# Fitting an antibody to a bacterial CPCC domain

A glycine-rich loop gives a binder few side chains to grip. On this bacterial cysteine-rich CPCC domain-containing protein, such a loop lies beside aromatic rings and acidic groups, so an antibody faces bare backbone, greasy surface and charge within one small site. All structures and binding outcomes here were computed, and none was measured.

Target: MMKKGEYLCPCCMNYSLSTEREYEVCSICGWEDDPVQFDDPDFYGGANQMSLNDARKCFEKYTNINCKKIKA

Starting antibody Fv: VH: EVQLVESGGGLVQPGRSLRLSCTASGFTFSDYNMSWVRQAPGKGLEWVAEIRMLILNYHTEYAESVKGRFTISRDDSKSIVYLQMNSLRTEDTALYYCTRVSNLKRKRGKQKSLAMDVWGKGTTVTVSS VL: DIQMTQSPSSVSASVGDRVTITCRASQSIFYILNWYQQKPGKAPKLLIYAASSLQSGVPSRFSGSGSGTDFTLTISSLQPEDFASYFCQQAYKPPWTFGGGTKVEME

This is the structural model for those sequences.
């Protein structure tokens, strides 16, 4: 079992998942934890519209995985 | 009715250029990746290029055999995907299909896979002296 | 690049026969394998995606199985309209490679 009852979201790096590798949607960034994308961060075409590495870049730049600026 | 219609094929000499167009209708074009697949006479299928939708920054990929010579592009306002083919060679002779690429969910479970779920009828490119 | 080896290259069969076509990837592609059908003079048509999911409108006599590197397309009872060429395609990593095709023809 995981410490504190939470797993790290591989996209936004917040402790927001109750399971790992089970297609749970992160409540913070919206990443769906697809096992193939978890194991291969460049895999394009899984549960999400982009690879894990692409989503990480979008989140770093825009704080969302839609690659859009958030209205202030 | 979902439809893809290719145009712009023809007979050209080696070293020349040709621009293919694919006009899409019956679906929200901007929500899909698009690709080109070619088939030489009597041969199998060869993926040529893809262009992804806007949320994926219109990312492009190319087969090694065409990289540097072919350019894929799209105009979402017109629902058209293009293939600019430069420095054409005889081995580029083929029927060129435009395809829509969808990320389809498995019937059971949560897994998804990209697939070319809509194909045009193709446009013929012949590169000959 | 991921190479897709498809076999056999052709098969002669009769209506009612069970036909099995295999496809092998040069590395694991998990379940991310599609099958296309192409009738003479026509564009290809998506038949099966994600190894085993039938596209809408595809008859239940078609089935797909496999994962990792080894995949199979089966036609349980061949019908006259099934004489065509069949292609597998990996959708795991670009370049999106196809198998060499299998022509199913009347015996």
């Amino acid at each position: 079992m995981m410490k504190k009852g939470e797993y790290l979201c591989p996209c936004c790096m917040n402790y927001s998942l109750s399971t790992e590798r089970e297609y749970e949607v992160c409540s913070i960034c919206g990443w769906e934890d697809d096992p193939v994308q978890f194991d291969d961060p460049d895999f394009y075409g899984g549960a999400n519209q982009m690879s894990l590495n692409d989503a990480r870049k979008c989140f770093e730049k825009y704080t969302n995985i839609n690659c859009k600026k958030i209205k202030a | 009715e979902v439809q893809l219609v290719e145009s712009g094929g023809g007979l050209v000499q080696p070293g020349r250029s040709l621009r293919l167009s694919c006009t899409a209708s019956g679906f929200t074009f901007s929500d899909y990746n698009m690709s080109w697949v070619r088939q030489a006479p009597g041969k199998g299928l060869e993926w040529v290029a893809e262009i992804r939708m806007l949320i994926l920054n219109y990312h492009t990929e190319y087969a090694e055999s065409v990289k540097g010579r072919f350019t894929i592009s799209r105009d979402d306002s017109k629902s058209i995907v293009y293939l600019q083919m430069n420095s054409l060679r005889t081995e580029d002779t083929a029927l060129y299909y435009c395809t829509r690429v969808s990320n389809l969910k498995r019937k059971r479970g949560k897994q998804k896979s990209l697939a070319m779920d809509v194909w045009g009828k193709g446009t013929t490119v012949t590169v000959s002296s | 690049d991921i190479q897709m080896t498809q076999s056999p290259s052709s098969v002669s069969a009769s209506v009612g026969d069970r036909v099995t076509i295999t496809c092998r990837a040069s590395q694991s592609i998990f379940y991310i394998l599609n099958w296309y059908q192409q009738k003479p003079g026509k564009a290809p048509k998506l038949l099966i995606y994600a190894a085993s999911s039938l596209q809408s409108g595809v008859p239940s006599r078609f089935s797909g199985s496999g994962s990792g590197t080894d995949f199979t397309l089966t036609i349980s009872s061949l019908q006259p309209e099934d004489f065509a060429s069949y292609f597998c395609q990996q959708a795991y990593k670009p370049p999106w490679t196809f198998g060499g095709g299998t022509k199913v023809e009347m015996e």

Numbering runs sequentially along each chain, and antibody residues are labelled heavy or light. Each mutant was built on the current lead, initially the starting design, and compared with it.

## Heavy Arg52Tyr

Heavy Arg52, in CDR-H2, lay against target Tyr44. With tyrosine in its place, predicted binding was weaker, and no reliable pose emerged. A rigid ring may fit here less easily than arginine's flexible chain.

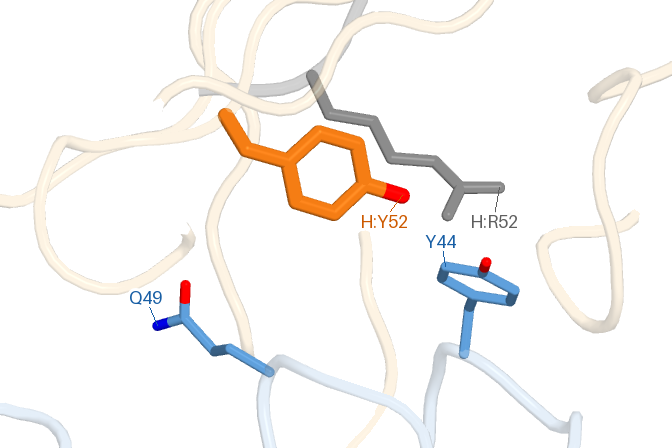
Heavy Arg52Tyr, with the old side chain gray, the new one orange, and target Tyr44 and Gln49 blue. Throughout, dashed lines are the polar contacts of just the one model drawn; the description keeps to bonds found in a majority of the models.

## Heavy Arg52Met + heavy Gln111Trp

This pair replaced the same arginine and heavy Gln111, a CDR-H3 residue that grazed target Tyr23. Predicted binding was reduced, and the antibody's placement was uncertain. Methionine is flexible but lacks arginine's charged, hydrogen-bonding tip, although the bulky tryptophan could also have been responsible.

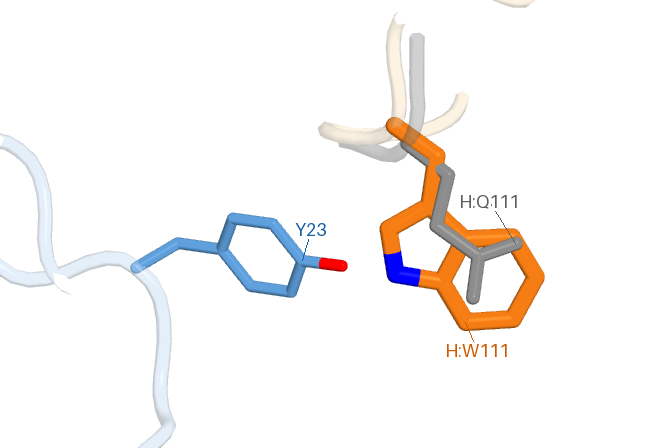
Heavy Gln111Trp beside target Tyr23.

## Heavy Arg52Phe

Phenylalanine was next to replace the arginine beside target Tyr44. Again predicted binding was weaker, without a dependable pose. Taken together, the substitutions suggested that hydrophobic bulk could not stand in for arginine.

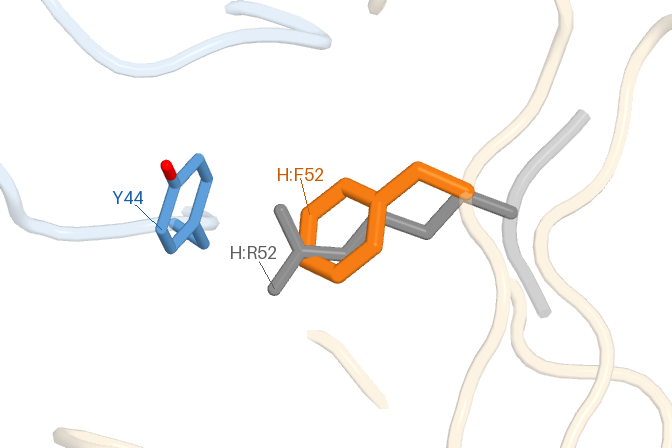
Heavy Arg52Phe beside target Tyr44.

## Light Tyr92His

In CDR-L3, light Tyr92 hydrogen-bonded to target Asp40 and rested on target Phe43. Histidine reduced predicted binding. Its contacts could not be assigned, but a smaller, more polar ring may cover the phenylalanine poorly.

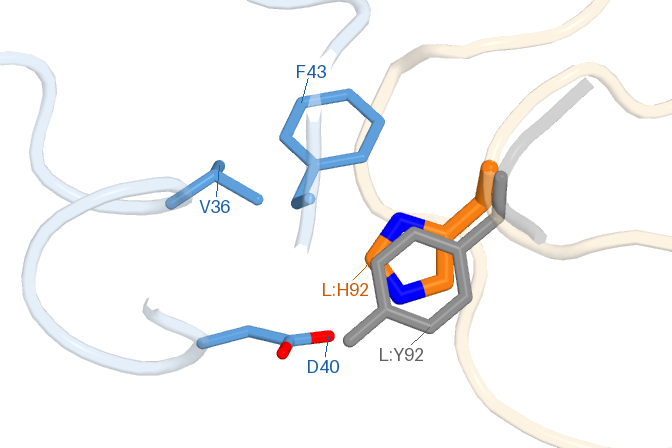
Light Tyr92His with target Val36, Asp40 and Phe43.

## Light Lys93Val

Neighbouring light Lys93 formed a salt bridge with target Asp40. The valine mutant had weaker predicted binding and no trustworthy pose, plausibly because a short, neutral side chain cannot pair with a carboxylate.

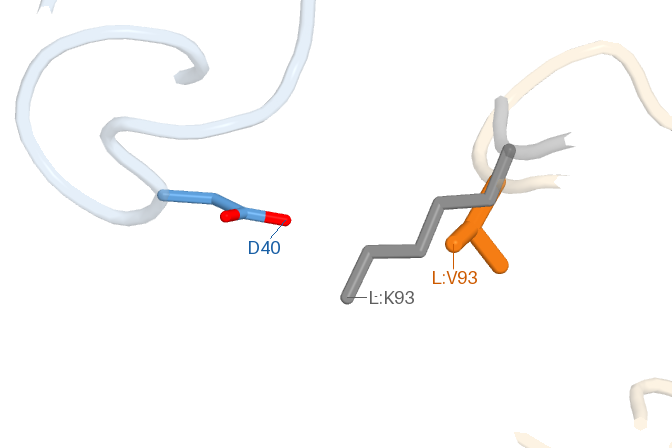
Light Lys93Val beside target Asp40.

## Heavy Asn103Arg

Heavy Asn103, in CDR-H3, touched target Gly45 and hydrogen-bonded to the backbone of target Gly45 and Gly46. Arginine improved predicted binding, and this mutant became the current lead.

The new side chain bonded to the backbone of target Tyr44, Gly46 and Asn48 and lay against target Ala47. Its reach and multiple hydrogen-bond donors probably suited the loop's exposed carbonyls. Nearby, heavy Lys110 gained a bond to the backbone of target Glu22, while heavy Lys112 exchanged its bond to the backbone of target Ala47 for a salt bridge with target Glu32.

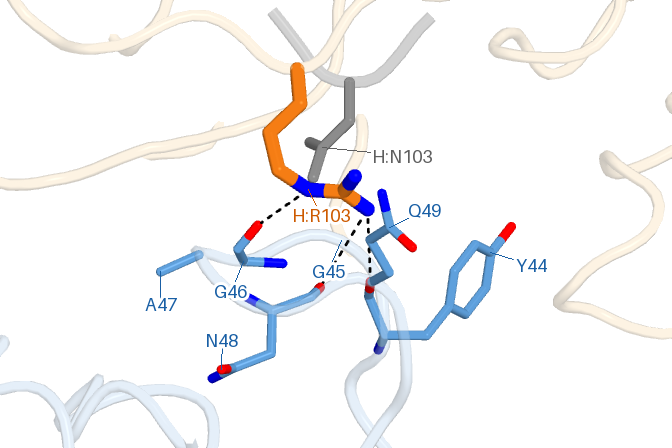
Heavy Asn103Arg along the target loop from Tyr44 to Gln49.

## Heavy Gln111Ile + light Tyr92His

Heavy Gln111 now rested on target Tyr23, and light Tyr92 still engaged target Asp40 and Phe43. Changing both made predicted binding much weaker and left the pose unresolved. Histidine had already been unfavorable alone, but isoleucine's share was unknown.

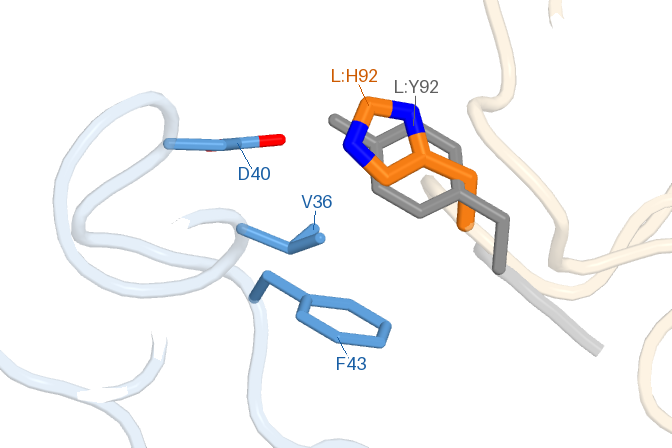
Light Tyr92His near target Val36, Asp40 and Phe43.

## Light Phe30Tyr + light Tyr92Leu

Light Phe30, in CDR-L1, contacted target Val36, while light Tyr92 spanned target Asp40 and Phe43. Predicted binding was stronger with this pair, and both mutations were carried forward.

Light Tyr30 kept the valine contact while also touching and hydrogen-bonding to target Asp40, and light Leu92 covered target Phe43. The bond to the aspartate had effectively moved between loops, which may have made a purely hydrophobic leucine acceptable, though neither mutation was tested alone. Heavy Ser113 gained a backbone-to-backbone bond with target Gly45, and heavy Lys112 settled against target Gly46. The heavy-chain links to target Glu22 and Glu32 disappeared.

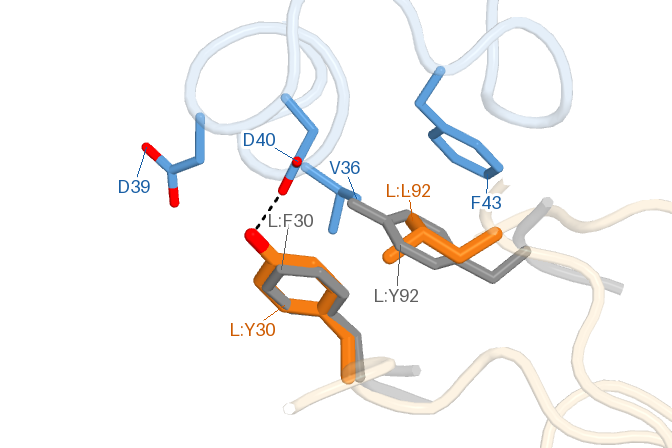
Light Phe30Tyr + light Tyr92Leu with target Val36, Asp39, Asp40 and Phe43.

## Heavy Asn33Pro + heavy Lys112His

Heavy Asn33, in CDR-H1, only brushed target Tyr44, and heavy Lys112 lay over target Gly46 and Ala47. The double mutant showed improved predicted binding and became the current lead.

Proline packed against the tyrosine, as its nonpolar ring often does with aromatics, and histidine kept lysine's contacts. Heavy Leu114 reached target Phe43, while heavy Arg103 added contact with target Gly45 and a bond to the backbone of target Ala47. Heavy Arg52 and Arg103 both lost hydrogen bonds to target Tyr44. Closer packing may have outweighed those losses, but the credit could not be divided between the mutations.

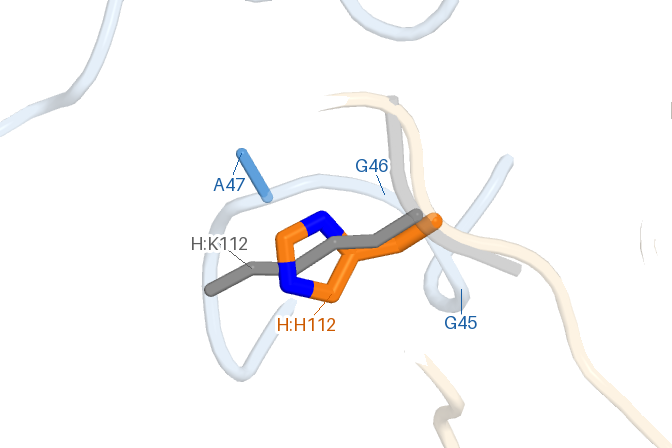
Heavy Lys112His with target Gly45, Gly46 and Ala47.

## Heavy His112Leu + light Tyr31Trp

Heavy His112 covered target Gly46 and Ala47, and light Tyr31, in CDR-L1, met target Val36. Replacing them reduced predicted binding. Both new residues kept the same partners, so their own contacts did not explain the result. Heavy Ser113, however, lost its backbone bond to target Gly45, perhaps through a shift in CDR-H3.

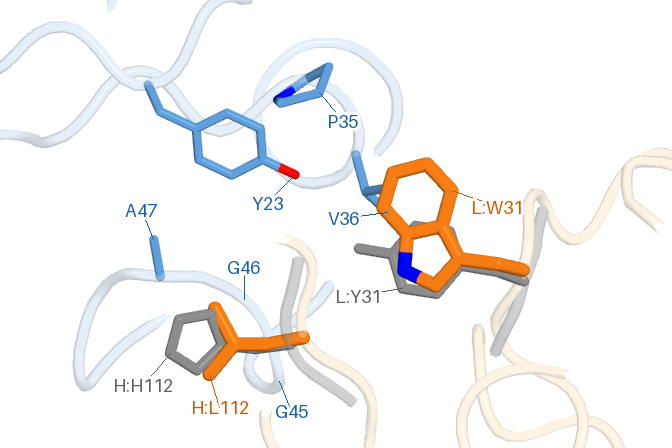
Heavy His112Leu + light Tyr31Trp with target residues including Val36, Gly46 and Ala47.

## Heavy Leu56Tyr + light Lys93Arg

Heavy Leu56, in CDR-H2, sat against target Tyr44 and Met50, while light Lys93 paired with target Asp40. Predicted binding came out weaker. Arginine preserved the salt bridge. The new tyrosine bonded to the backbone of target Gln49 and touched target Met50 and Asp54, but no longer packed against target Tyr44. That loss, or arginine's different geometry, may have outweighed the added contacts.

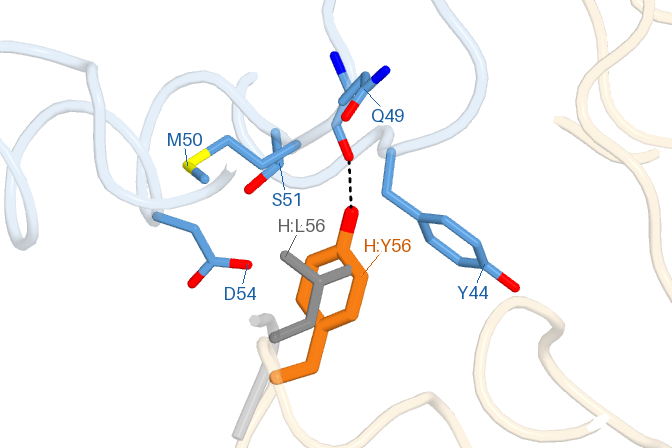
Heavy Leu56Tyr with target Tyr44, Gln49, Met50 and Asp54.

## Light Tyr30Trp + light Ile32Thr

In CDR-L1, light Tyr30 engaged target Val36 and Asp40, and light Ile32 leaned on target Phe43. This pair sharply reduced predicted binding. Tryptophan spread over target Pro35, Val36 and Asp39 without the bond to target Asp40. Threonine still touched target Phe43, but heavy Leu114 no longer did. Both the missing bond and poorer hydrophobic cover could have contributed.

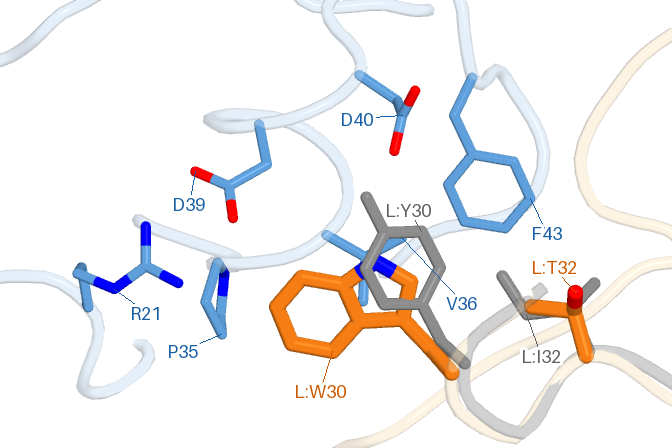
Light Tyr30Trp + light Ile32Thr with target Pro35, Val36, Asp39, Asp40 and Phe43.

## Light Lys93Asn

The lysine that paired with target Asp40 was changed to a neutral amide, and predicted binding was weaker. Asparagine scarcely reached the aspartate, suggesting that polarity could not replace length and positive charge.

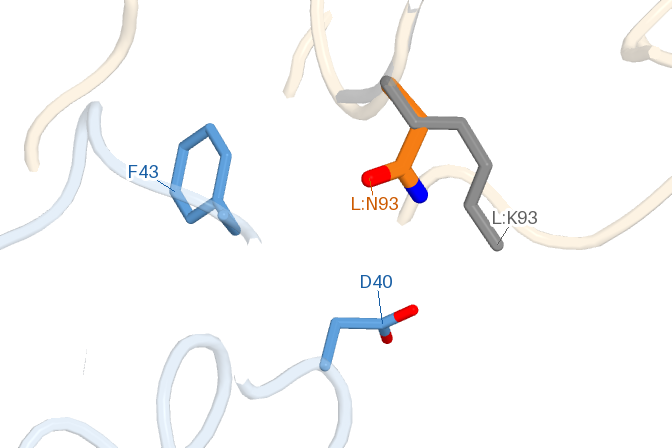
Light Lys93Asn with target Asp40 and Phe43.

## Heavy Leu56Lys + light Ala91Leu

Heavy Leu56 bridged target Tyr44 and Met50, whereas light Ala91, in CDR-L3, just skimmed target Phe43. Predicted binding was far weaker for this mutant, which could not be placed reliably. Lysine may have brought charge into a greasy contact, or leucine may have crowded its neighbours.

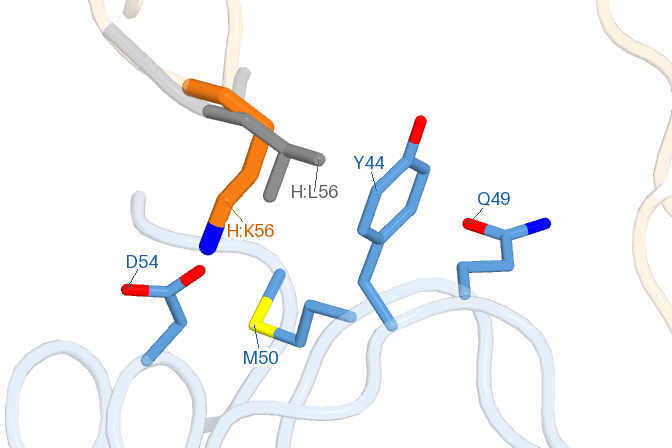
Heavy Leu56Lys, overlaid on the current lead's pose, with target Tyr44, Gln49, Met50 and Asp54.

## Heavy Arg103Gln + heavy Leu114Phe

Heavy Arg103 bonded to the backbone of target Gly46 and Ala47 and touched target Gly45 and Gln49. Heavy Leu114, also in CDR-H3, covered target Phe43, Tyr44 and Gly45. Mutating both greatly reduced predicted binding and gave no convincing pose. Glutamine's shorter reach and phenylalanine's bulk were both plausible causes.

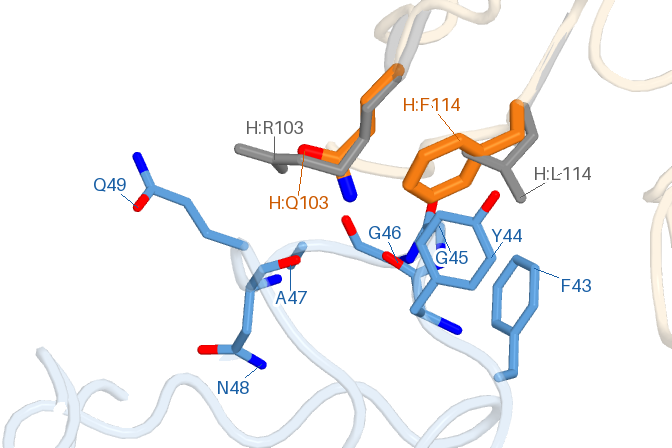
Heavy Arg103Gln + heavy Leu114Phe, overlaid on the current lead's pose, along target Phe43 to Gln49.

## Heavy Glu50Tyr + heavy Leu114Thr

Heavy Glu50, in CDR-H2, hydrogen-bonded to target Tyr44, within the stretch that heavy Leu114 covered. Much weaker predicted binding followed their replacement. The new tyrosine made no consistent target contact, and threonine only grazed target Tyr44 and Gly45. Heavy Ile55 also lost contact with target Met50. A new salt bridge between heavy Arg52 and target Asp54 apparently could not offset the loosened centre.

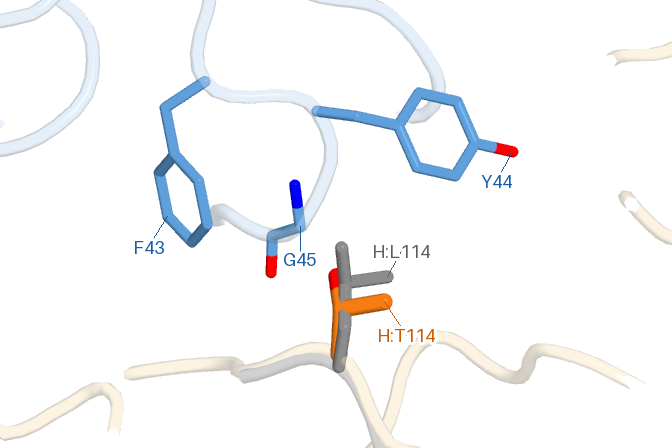
Heavy Leu114Thr with target Phe43, Tyr44 and Gly45.

## Heavy Arg103Gln + light Ile32Trp

Heavy Arg103 held the target's glycine-rich loop, and light Ile32 adjoined target Phe43. With both changed, predicted binding was far weaker and the pose uncertain. Glutamine may have given up backbone bonds, and tryptophan may have been too large, but neither effect was isolated.

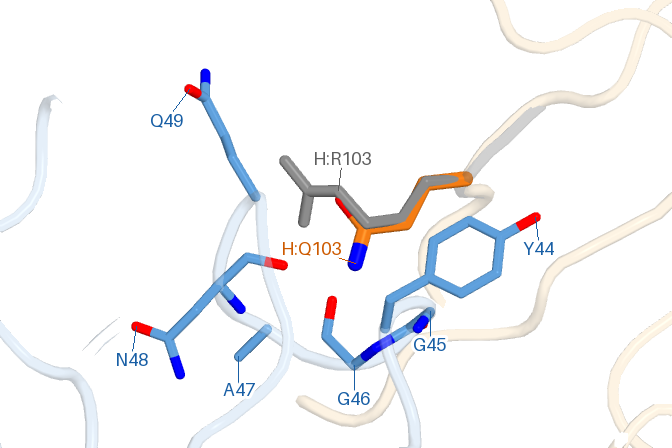
Heavy Arg103Gln, overlaid on the current lead's pose, along target Tyr44 to Gln49.

## The resulting design and the target's preferences

The best design overall carried heavy Asn33Pro + heavy Asn103Arg + heavy Lys112His + light Phe30Tyr + light Tyr92Leu. Its predicted binding was far stronger than the starting design's, and its interface was modelled with moderate confidence.

Final design: VH: EVQLVESGGGLVQPGRSLRLSCTASGFTFSDYPMSWVRQAPGKGLEWVAEIRMLILNYHTEYAESVKGRFTISRDDSKSIVYLQMNSLRTEDTALYYCTRVSRLKRKRGKQHSLAMDVWGKGTTVTVSS VL: DIQMTQSPSSVSASVGDRVTITCRASQSIYYILNWYQQKPGKAPKLLIYAASSLQSGVPSRFSGSGSGTDFTLTISSLQPEDFASYFCQQALKPPWTFGGGTKVEME

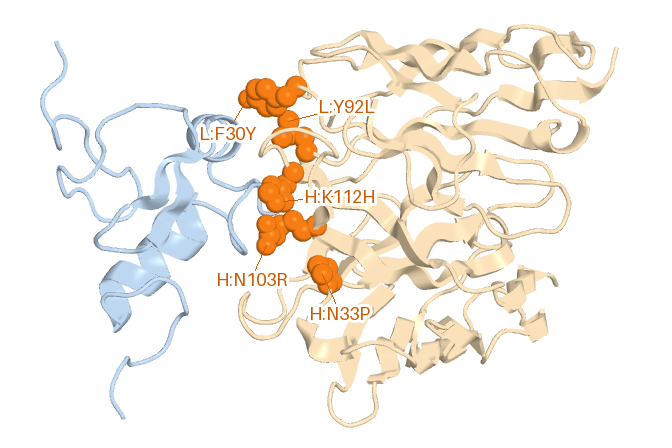
The whole complex, with the target pale blue, the antibody pale orange, and side chains that differ from the start as orange spheres.

The predictions favored snug nonpolar cover for target Phe43 and Tyr44, supplied by heavy Pro33, Leu56 and Leu114 and light Ile32, Leu92 and Trp96, with charged heavy Glu50 and Arg52 flanking the tyrosine. Along the glycine-rich loop, they favored backbone recognition through a long hydrogen-bond donor, heavy Arg103, supported by heavy His112's packing and heavy Ser113's main chain. At target Asp40, they preferred a hydroxyl from light Tyr30 and a positive charge from light Lys93.

They disfavored rings at heavy position 52, histidine at light position 92 and short, neutral residues at light position 93. Less certainly, because the mutations came in pairs, they also argued against shortening heavy Arg103 or making heavy Leu56, heavy Leu114 or light Ile32 polar or aromatic.